The surface this antibody Fv covers on its target, a SPOR domain-containing protein, is one face of a helix together with the strands and loops beside it. Small alanines, an arginine and a histidine line the helix, with a leucine and a phenylalanine nearby.

The target sequence is: MSTLCFSVGRYVVSPLTRRLDDGAYSASVSIRSGRGQASSDRVLRLIGRFTTADSALSHAAAQGRAWVHGACGA

The starting design is: VH: QVQLQESGPGLVKPSQTLSLTCSFSGFSLSTSGVGVGWIRQPSGKGLEWLAHIDWEDDKYYNPSLKSRLTISKDTSKNQVSLKITSVTAADTAVYFCAHANALTLAFLYWGQGTLVTVSS VL: DIQMTQSTSSLSASVGDRVTITCRASQSIYDFLNWYQQKPGKAVKLLIYYASKLESGVPSRFSGSGSGTDYTLTISSLQQEDFATYFCQQGLDETSTFGQGTKLEIK

Computed backbone of the complex, before any changes:
């Protein structure tokens, strides 16, 4: 489940989930920007456990978009 | 308190350029996380998103119409403009502008719409 | 492009009924799904954002649910003023897309 990504301005946001030992799901999000020498990739490991992969991915996507908007304002 | 109002020509001849202006109050396009979008609705049909512009002057266009659309803003006048070139009868619609939230991409506040008819 | 499908173009119901309106995305949209109400002669009104969050001032009989590709707007007890057309809209990518709309007719 998936590696579907989406763009937020010049950033590419990739929600990620992993099934944990107890059957719950974790959430993380990759945020990639730039090209060439200045490119960067940031991974945020998010707090929380989710009962479904979909809910973990939705949380990750929302946090990724929020991070990008905070970074653009910074 | 947020208000948006569309203005346009009412009637445009085929092949001409349609120019629309959104004048708004109660928010500013200098505010982080804010955008303004354009949505249209032909008579008896659904809503079609056309374009939006955000506080960083980034512009986004409906891919099927992109070659004909130009969006711009004048932050100091609280205005956003849309131009549609080479109009045809298919461009006859009510045109709305709306405040966009960057986190949800929801159109929170809408104008009342302005009818544009393309007719010779 | 993310396609948004409202398979029901119109439906009829009586005051007091529970009504559901569905919306399907051509790919997962991560709960970036918004619902709007349009009445003749009135400005379009945002009802629900982020799949399930109720916009301020919207009556609590409206609710949203769903995940992934399948989303639902529910009106728990239909009122006479709820006669309108309802649209879903995806807010995930930079090329926003609306569903075709569902017209709710009250008997």
């Amino acid at each position: 489940m998936s590696t579907l990504c989406f763009s937020v301005g010049r950033y590419v946001v990739s929600p990620l989930t992993r099934r944990l030992d107890d059957g719950a799901y974790s959430a993380s999000v990759s945020i990639r920007s730039g090209r060439g020498q200045a490119s960067s990739d940031r991974v945020l490991r998010l707090i929380g456990r989710f009962t479904t992969a979909d809910s973990a991915l939705s949380h990750a996507a929302a946090q990724g978009r929020a991070w990008v908007h905070g970074a653009c304002g910074a | 308190q947020v208000q948006l109002q569309e203005s346009g020509p009412g009637l445009v001849k085929p092949s001409q350029t349609l120019s629309l202006t959104c004048s708004f109050s109660g928010f500013s396009l200098s505010t982080s996380g804010v955008g303004v979008g354009w949505i249209r609705q032909p008579s008896g049909k659904g809503l079609e998103w056309l374009a939006h512009i955000d506080w960083e002057d980034d512009k986004y266009y409906n891919p099927s119409l992109k070659s004909r659309l130009t969006i711009s803003k004048d932050t100091s006048k609280n205005q956003v403009s849309l131009k549609i070139t080479s109009v045809t009868a298919a461009d006859t619609a009510v045109y709305f502008c709306a405040h966009a939230n960057a986190l949800t991409l929801a159109f929170l506040y809408w104008g009342q719409g302005t009818l544009v008819t393309v007719s010779s | 492009d993310i396609q948004m499908t409202q398979s029901t173009s119109s439906l009829s119901a009586s005051v007091g009924d529970r009504v559901t309106i569905t919306c399907r995305a051509s790919q997962s949209i991560y709960d970036f799904l918004n619902w709007y109400q349009q009445k003749p002669g009135k400005a379009v009104k945002l009802l629900i954002y982020y799949a399930s969050k109720l916009e301020s001032g919207v009556p609590s009989r409206f609710s949203g649910s769903g995940s992934g590709t399948d989303y639902t707007l529910t009106i728990s007890s239909l009122q006479q003023e709820d006669f309108a057309t309802y649209f879903c809209q995806q807010g995930l990518d930079e090329t926003s897309t609306f569903g075709q709309g569902t017209k709710l007719e009250i008997k």

All structures here are computer models, and all outcomes are predictions drawn from them, not measurements. Numbering runs sequentially along each chain, without an antibody numbering scheme, and binder residues are marked VH or VL.

At the start, VL Tyr30 lies across target Leu4, Phe6, Pro15, Leu57, Ser58 and Ala61. VL Phe32 covers the helix at Ala61, Ala62 and Arg65, while the VH loops gather around target Arg65 and His69.

Could VH Trp55Tyr give the binder a tighter hold on the target? Yes, the predicted hold is tighter. In CDR-H2, tryptophan only rests against target His69, whereas tyrosine keeps that contact and adds a hydrogen bond. A ring tipped with a hydroxyl probably suits histidine, which is both flat and polar. Elsewhere, VH Tyr60 gains a hydrogen bond to the backbone of target Gly9, and VH Leu103 settles against target Arg65. This variant becomes the running best.

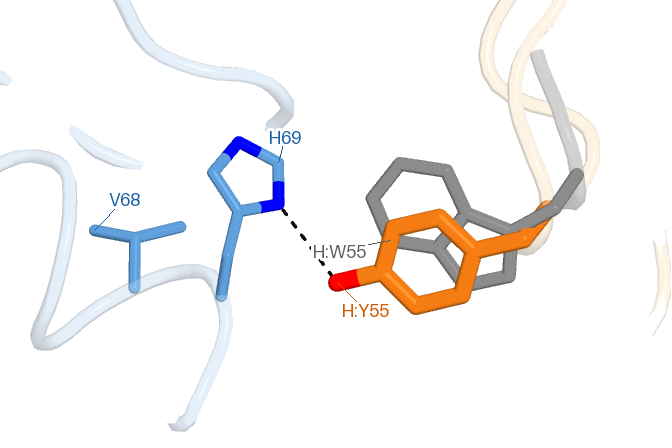
VH Trp55Tyr beside target Val68 and His69, with the old side chain gray, the new one orange and the target's residues blue. These views use one predicted model apiece and draw its polar contacts as dashes; the discussion ignores those that don't recur across predictions.

Is VH Tyr55Glu an upgrade? No, it is a predicted downgrade. Glutamate loses both the hydrogen bond and the packing with target His69, and finds no stable replacement. It can accept hydrogen bonds, so the result suggests that polarity needs the reach and shape of the ring here. Tyrosine stays.

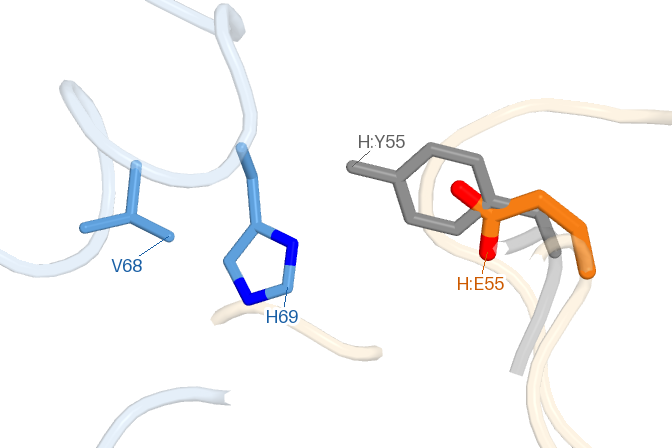
VH Tyr55Glu near target Val68 and His69.

Weaker or stronger: the binder with VH Tyr60Thr and VL Glu94Asp? Weaker in the prediction, so the pair is dropped. The short threonine loses tyrosine's hydrogen bond to target Gly9. In CDR-L3, aspartate bonds to that same backbone but gives up glutamate's contact with target Ser7 and salt bridge to Arg35. Either shortening could be responsible.

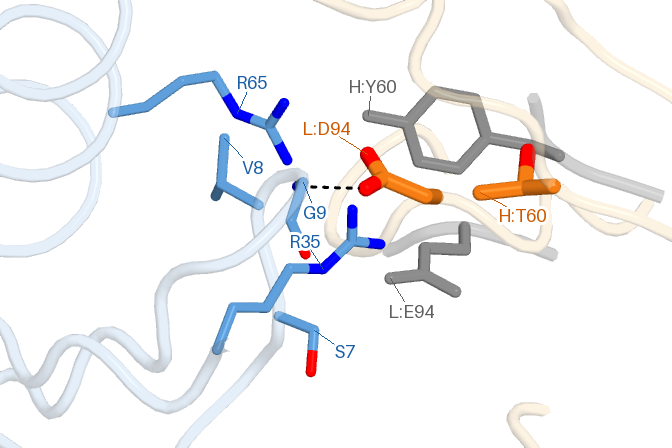
VL Glu94Asp and VH Tyr60Thr with target Ser7, Val8, Gly9, Arg35 and Arg65.

What do VL Phe32Leu and VL Glu94Leu do to affinity? They lower predicted affinity sharply, and neither is kept. Together they remove an aromatic ring from target Ala61, Ala62 and Arg65, and the charge that pairs with target Arg35. The variant cannot be placed reliably on the target, so its new contacts are unknown.

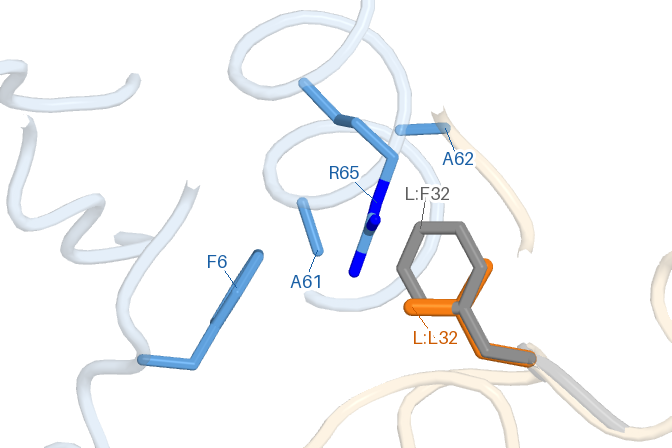
VL Phe32Leu, laid onto the earlier design's pose, with target Phe6, Ala61, Ala62 and Arg65.

Would VH Ser32Tyr with VL Phe32Glu hurt the binder's grip? Yes, binding is expected to be far weaker, and the running best stands. The original serine hydrogen-bonds to the backbone of target His69, and the phenylalanine covers the helix. Extra bulk at the first site or a charge beside the target's alanines could be costly, but the modelled complex is too uncertain to say.

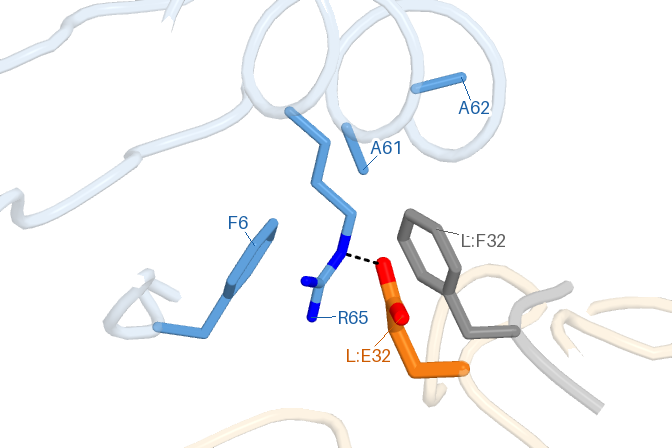
VL Phe32Glu with target Phe6, Ala61, Ala62 and Arg65.

Could VH Tyr60Trp and VL Asp31Ile tighten the hold? No, the modelled hold is looser, and both are discarded. Tryptophan only grazes target Gly9, where tyrosine makes a hydrogen bond, while isoleucine meets target Ser58 as aspartate does. VL Tyr50 also lets go of target Ser58 and Ala62, and VL Glu94 of target Ser7, so the cost may be spread across the interface.

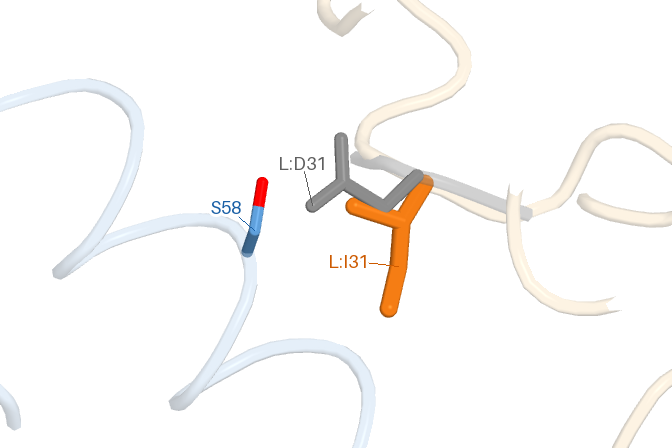
VL Asp31Ile beside target Ser58.

Is VH Gly33Pro with VH Leu108Asp an upgrade? Yes, a computed upgrade, and both edits join the running best. In CDR-H1, proline leans on target His69, where glycine has no lasting contact, and it may also stiffen the loop. VH position 108, in CDR-H3, has no steady contact before or after. Some interactions disappear, including the hydrogen bonds from VH Tyr60 to target Gly9 and from the VH Leu103 backbone to target Arg65. The proline contact is a plausible explanation, but neither edit is tested alone.

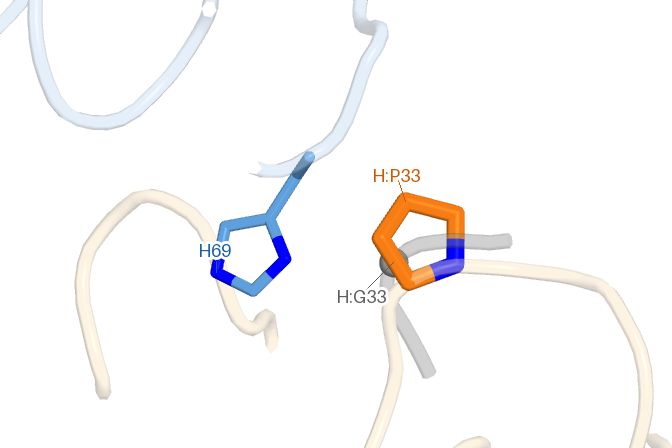
VH Gly33Pro beside target His69.

Weaker or stronger: the variant with VL Tyr30Phe and VL Tyr50Val? Neither, by prediction, so the running best stays. Phenylalanine loses the hydrogen bond to the backbone of target Leu4 but still covers most of the same hydrophobic patch. Valine, in CDR-L2, gives up tyrosine's bond to the target Ser58 backbone and its contact with Ala62. Neither hydroxyl appears essential.

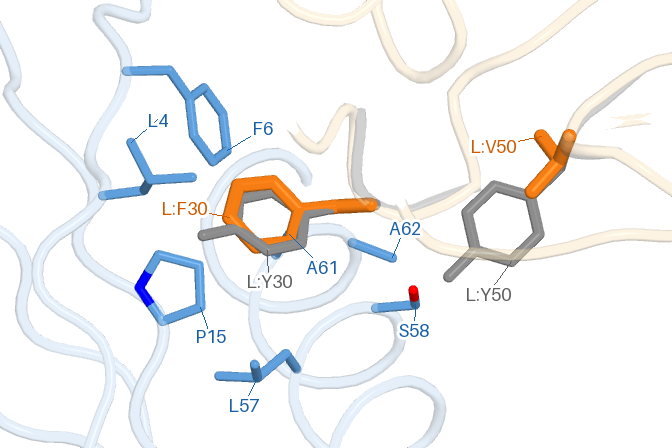
VL Tyr30Phe and VL Tyr50Val with target Leu4, Phe6, Pro15, Leu57, Ser58, Ala61 and Ala62.

What do VH Tyr60Asn and VL Asp31Leu do to affinity? They leave computed affinity about unchanged and are not adopted. By now the tyrosine only brushes target Gly9, so there is probably little to lose when asparagine falls out of contact. Leucine takes over aspartate's place against target Ser58. Elsewhere, packing is gained at target His69 and Val8 and lost at Arg65.

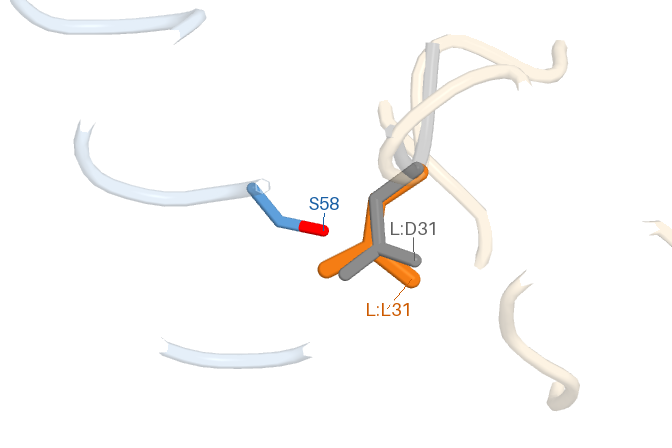
VL Asp31Leu beside target Ser58.

Would VL Asp31Asn hurt the grip? No, predicted binding holds steady. Asparagine is nearly the same shape as aspartate and touches target Ser58 likewise, suggesting that this CDR-L1 position does not need a negative charge. The running best keeps its aspartate.

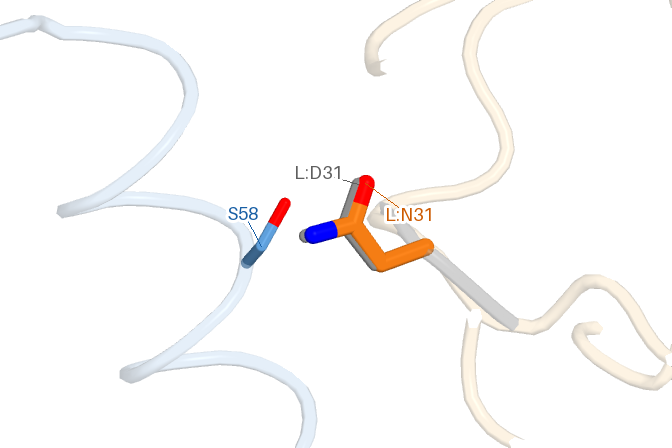
VL Asp31Asn beside target Ser58.

Could VL Glu55Gln and VL Asp93Ser give a tighter hold? Yes, the predicted hold tightens, and both are carried forward. VL position 55 has no stable target contact either way, and serine drops aspartate's faint touch on target Arg65. Elsewhere, VH Tyr55 regains packing against target His69, and VL Glu94 meets target Val8. Both edits remove a negative charge and may act indirectly, since their own contacts do not explain the gain.

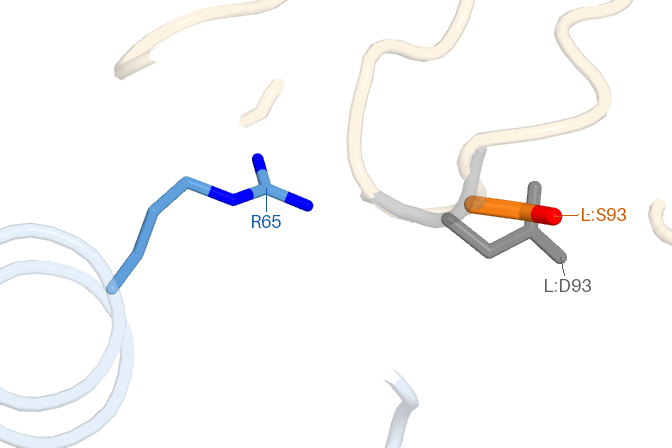
VL Asp93Ser near target Arg65.

Is VL Phe32Tyr with VL Tyr50Leu an upgrade? No, it is a large predicted downgrade and is set aside. The new tyrosine keeps target Ala61 and Arg65 but loses Ala62, while leucine abandons Ser58 and Ala62. VL Asp31 gains a hydrogen bond to target Ser58, but VH packing on target His69 and Arg65 thins. Since valine is tolerated at VL position 50 in an earlier pair, the added hydroxyl at VL position 32 is a suspect, though unproven.

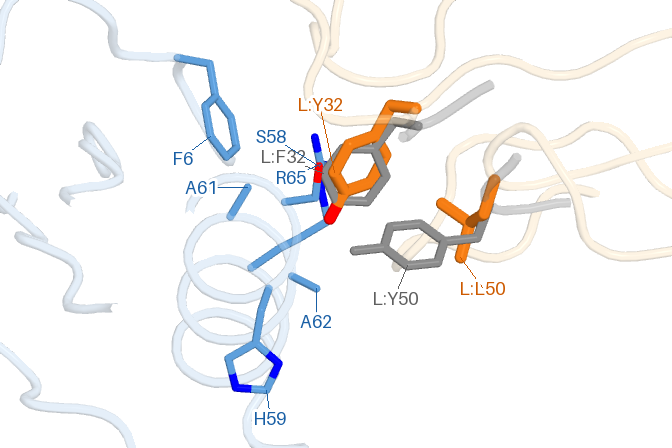
VL Phe32Tyr and VL Tyr50Leu with target Phe6, Ser58, His59, Ala61, Ala62 and Arg65.

Weaker or stronger: the binder with VH Tyr55Trp and VH Ala102Leu? Weaker, as modelled, so neither stays. Leucine touches target His69 as alanine does, but tryptophan loses tyrosine's hydrogen bond and packing there. VH Pro33 also leaves that histidine, and VH Leu103 and Leu105 come off target Arg65. The larger side chains may crowd this part of the helix.

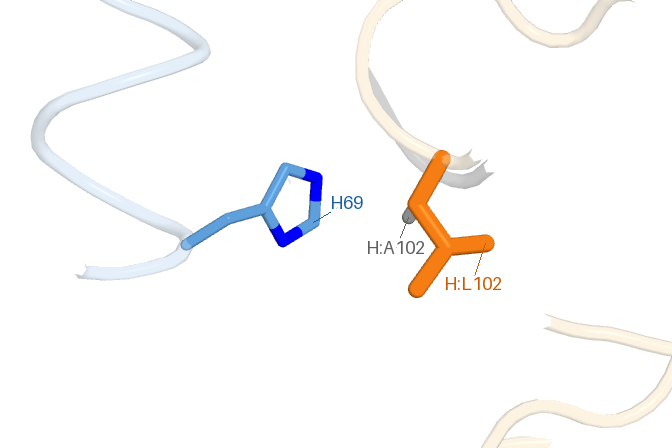
VH Ala102Leu beside target His69.

What does VH Leu103Ser do to affinity? It lowers expected affinity, so leucine remains. This CDR-H3 leucine lies against target Arg65 and His69, one helical turn apart, and serine hardly reaches either. A new backbone hydrogen bond from VH Ala102 to target His69 comes with other losses at VH Tyr55 and VL Tyr30. The position seems to need nonpolar bulk.

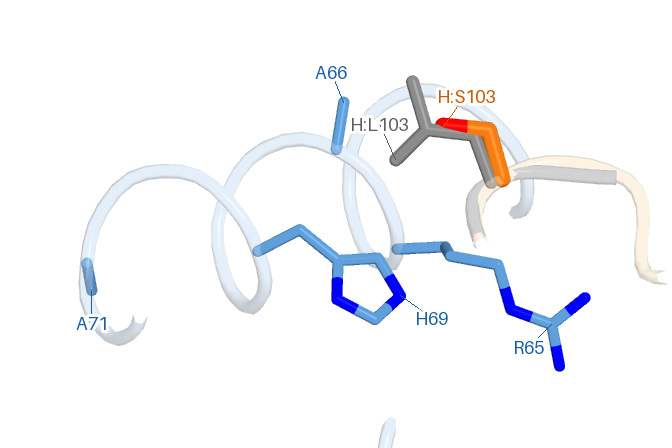
VH Leu103Ser with target Arg65, Ala66, His69 and Ala71.

Would VL Ser28Thr with VL Tyr50Thr hurt the grip? No, binding is predicted to stay about level, and the running best is unchanged. Threonine at VL position 28 turns a glancing touch on target Leu4 into packing, while the other threonine loses tyrosine's contacts with target Ser58 and Ala62. The effects may cancel, or both may be small.

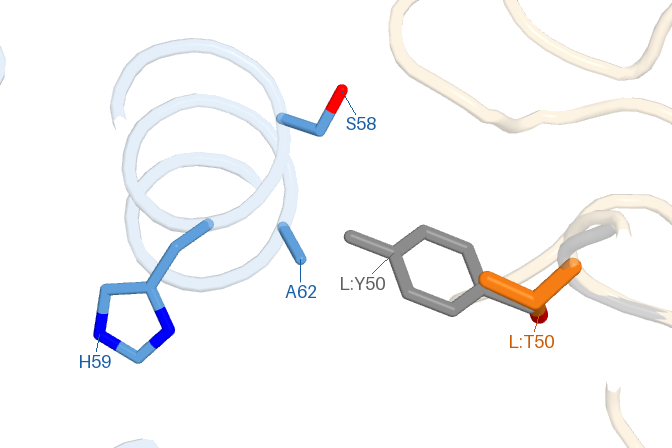
VL Tyr50Thr with target Ser58, His59 and Ala62.

Could VL Phe32Leu and VL Glu94Pro tighten the hold? No, the computed hold is far looser, and the pair is rejected. Leucine replaces the ring over the helix, and proline replaces a glutamate that touches target Val8 and bonds to the Gly9 backbone. Proline might also distort CDR-L3, but no dependable arrangement of the complex emerges to show it.

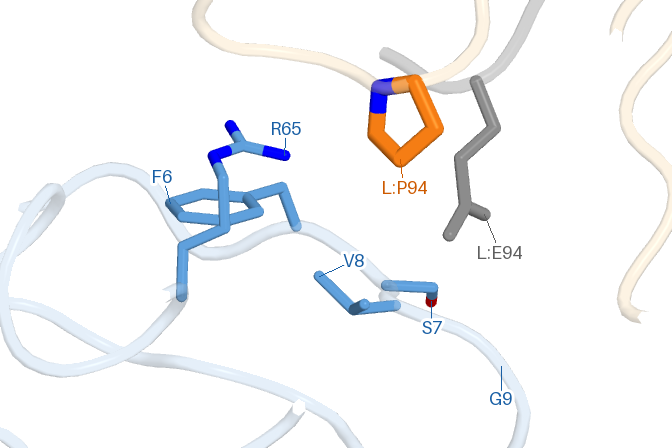
VL Glu94Pro with target Phe6, Ser7, Val8, Gly9 and Arg65.

Is VL Leu92Tyr an upgrade? No, it is a steep predicted downgrade, so leucine is retained. Its side chain sits against target Phe6 while its backbone hydrogen-bonds to target Arg65. The larger tyrosine may not fit and could upset both interactions, although the variant's position on the target is too uncertain to confirm this.

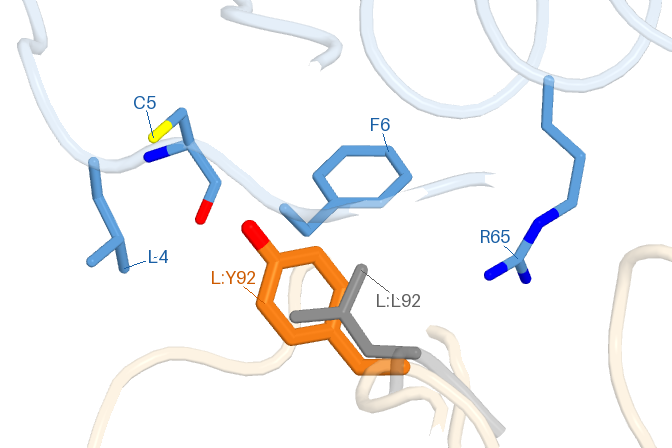
VL Leu92Tyr, laid onto the earlier design's pose, with target Leu4, Cys5, Phe6 and Arg65.

The best design overall carries VH Gly33Pro, Trp55Tyr and Leu108Asp with VL Glu55Gln and Asp93Ser. It is predicted to bind far better than the start, and its interface is modelled with confidence.

Its sequence is: VH: QVQLQESGPGLVKPSQTLSLTCSFSGFSLSTSPVGVGWIRQPSGKGLEWLAHIDYEDDKYYNPSLKSRLTISKDTSKNQVSLKITSVTAADTAVYFCAHANALTLAFDYWGQGTLVTVSS VL: DIQMTQSTSSLSASVGDRVTITCRASQSIYDFLNWYQQKPGKAVKLLIYYASKLQSGVPSRFSGSGSGTDYTLTISSLQQEDFATYFCQQGLSETSTFGQGTKLEIK

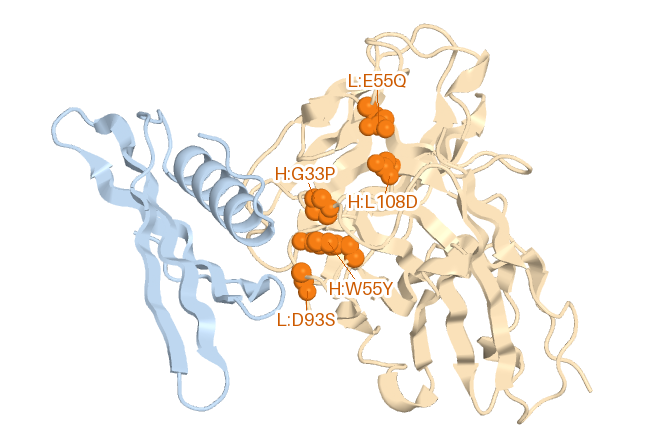
The whole final complex, with the target pale blue, the binder pale orange and the side chains that differ from the start as orange spheres.

So what does this target want from a binder? Around target His69, the predictions favor a hydrogen-bonding ring at VH Tyr55, with compact neighbors at VH Pro33 and Ala102. They favor nonpolar bulk at VH Leu103, which reaches across to target Arg65. That arginine is also flanked by VH Leu105 and VL Phe32 and bonded by the backbones of VL Gly91 and Leu92.

On the hydrophobic side, the predictions favor an aromatic ring at VL position 30, phenylalanine at VL position 32 over the target's alanines, and leucine at VL position 92 against target Phe6. VL positions 31 and 50 look more forgiving. The clearest things to avoid are glutamate at VH position 55, serine at VH position 103 and tyrosine at VL position 92. VL Phe32 and Glu94 are also best left alone: although each is only edited as part of a pair, every variant that replaces either is predicted to bind more weakly.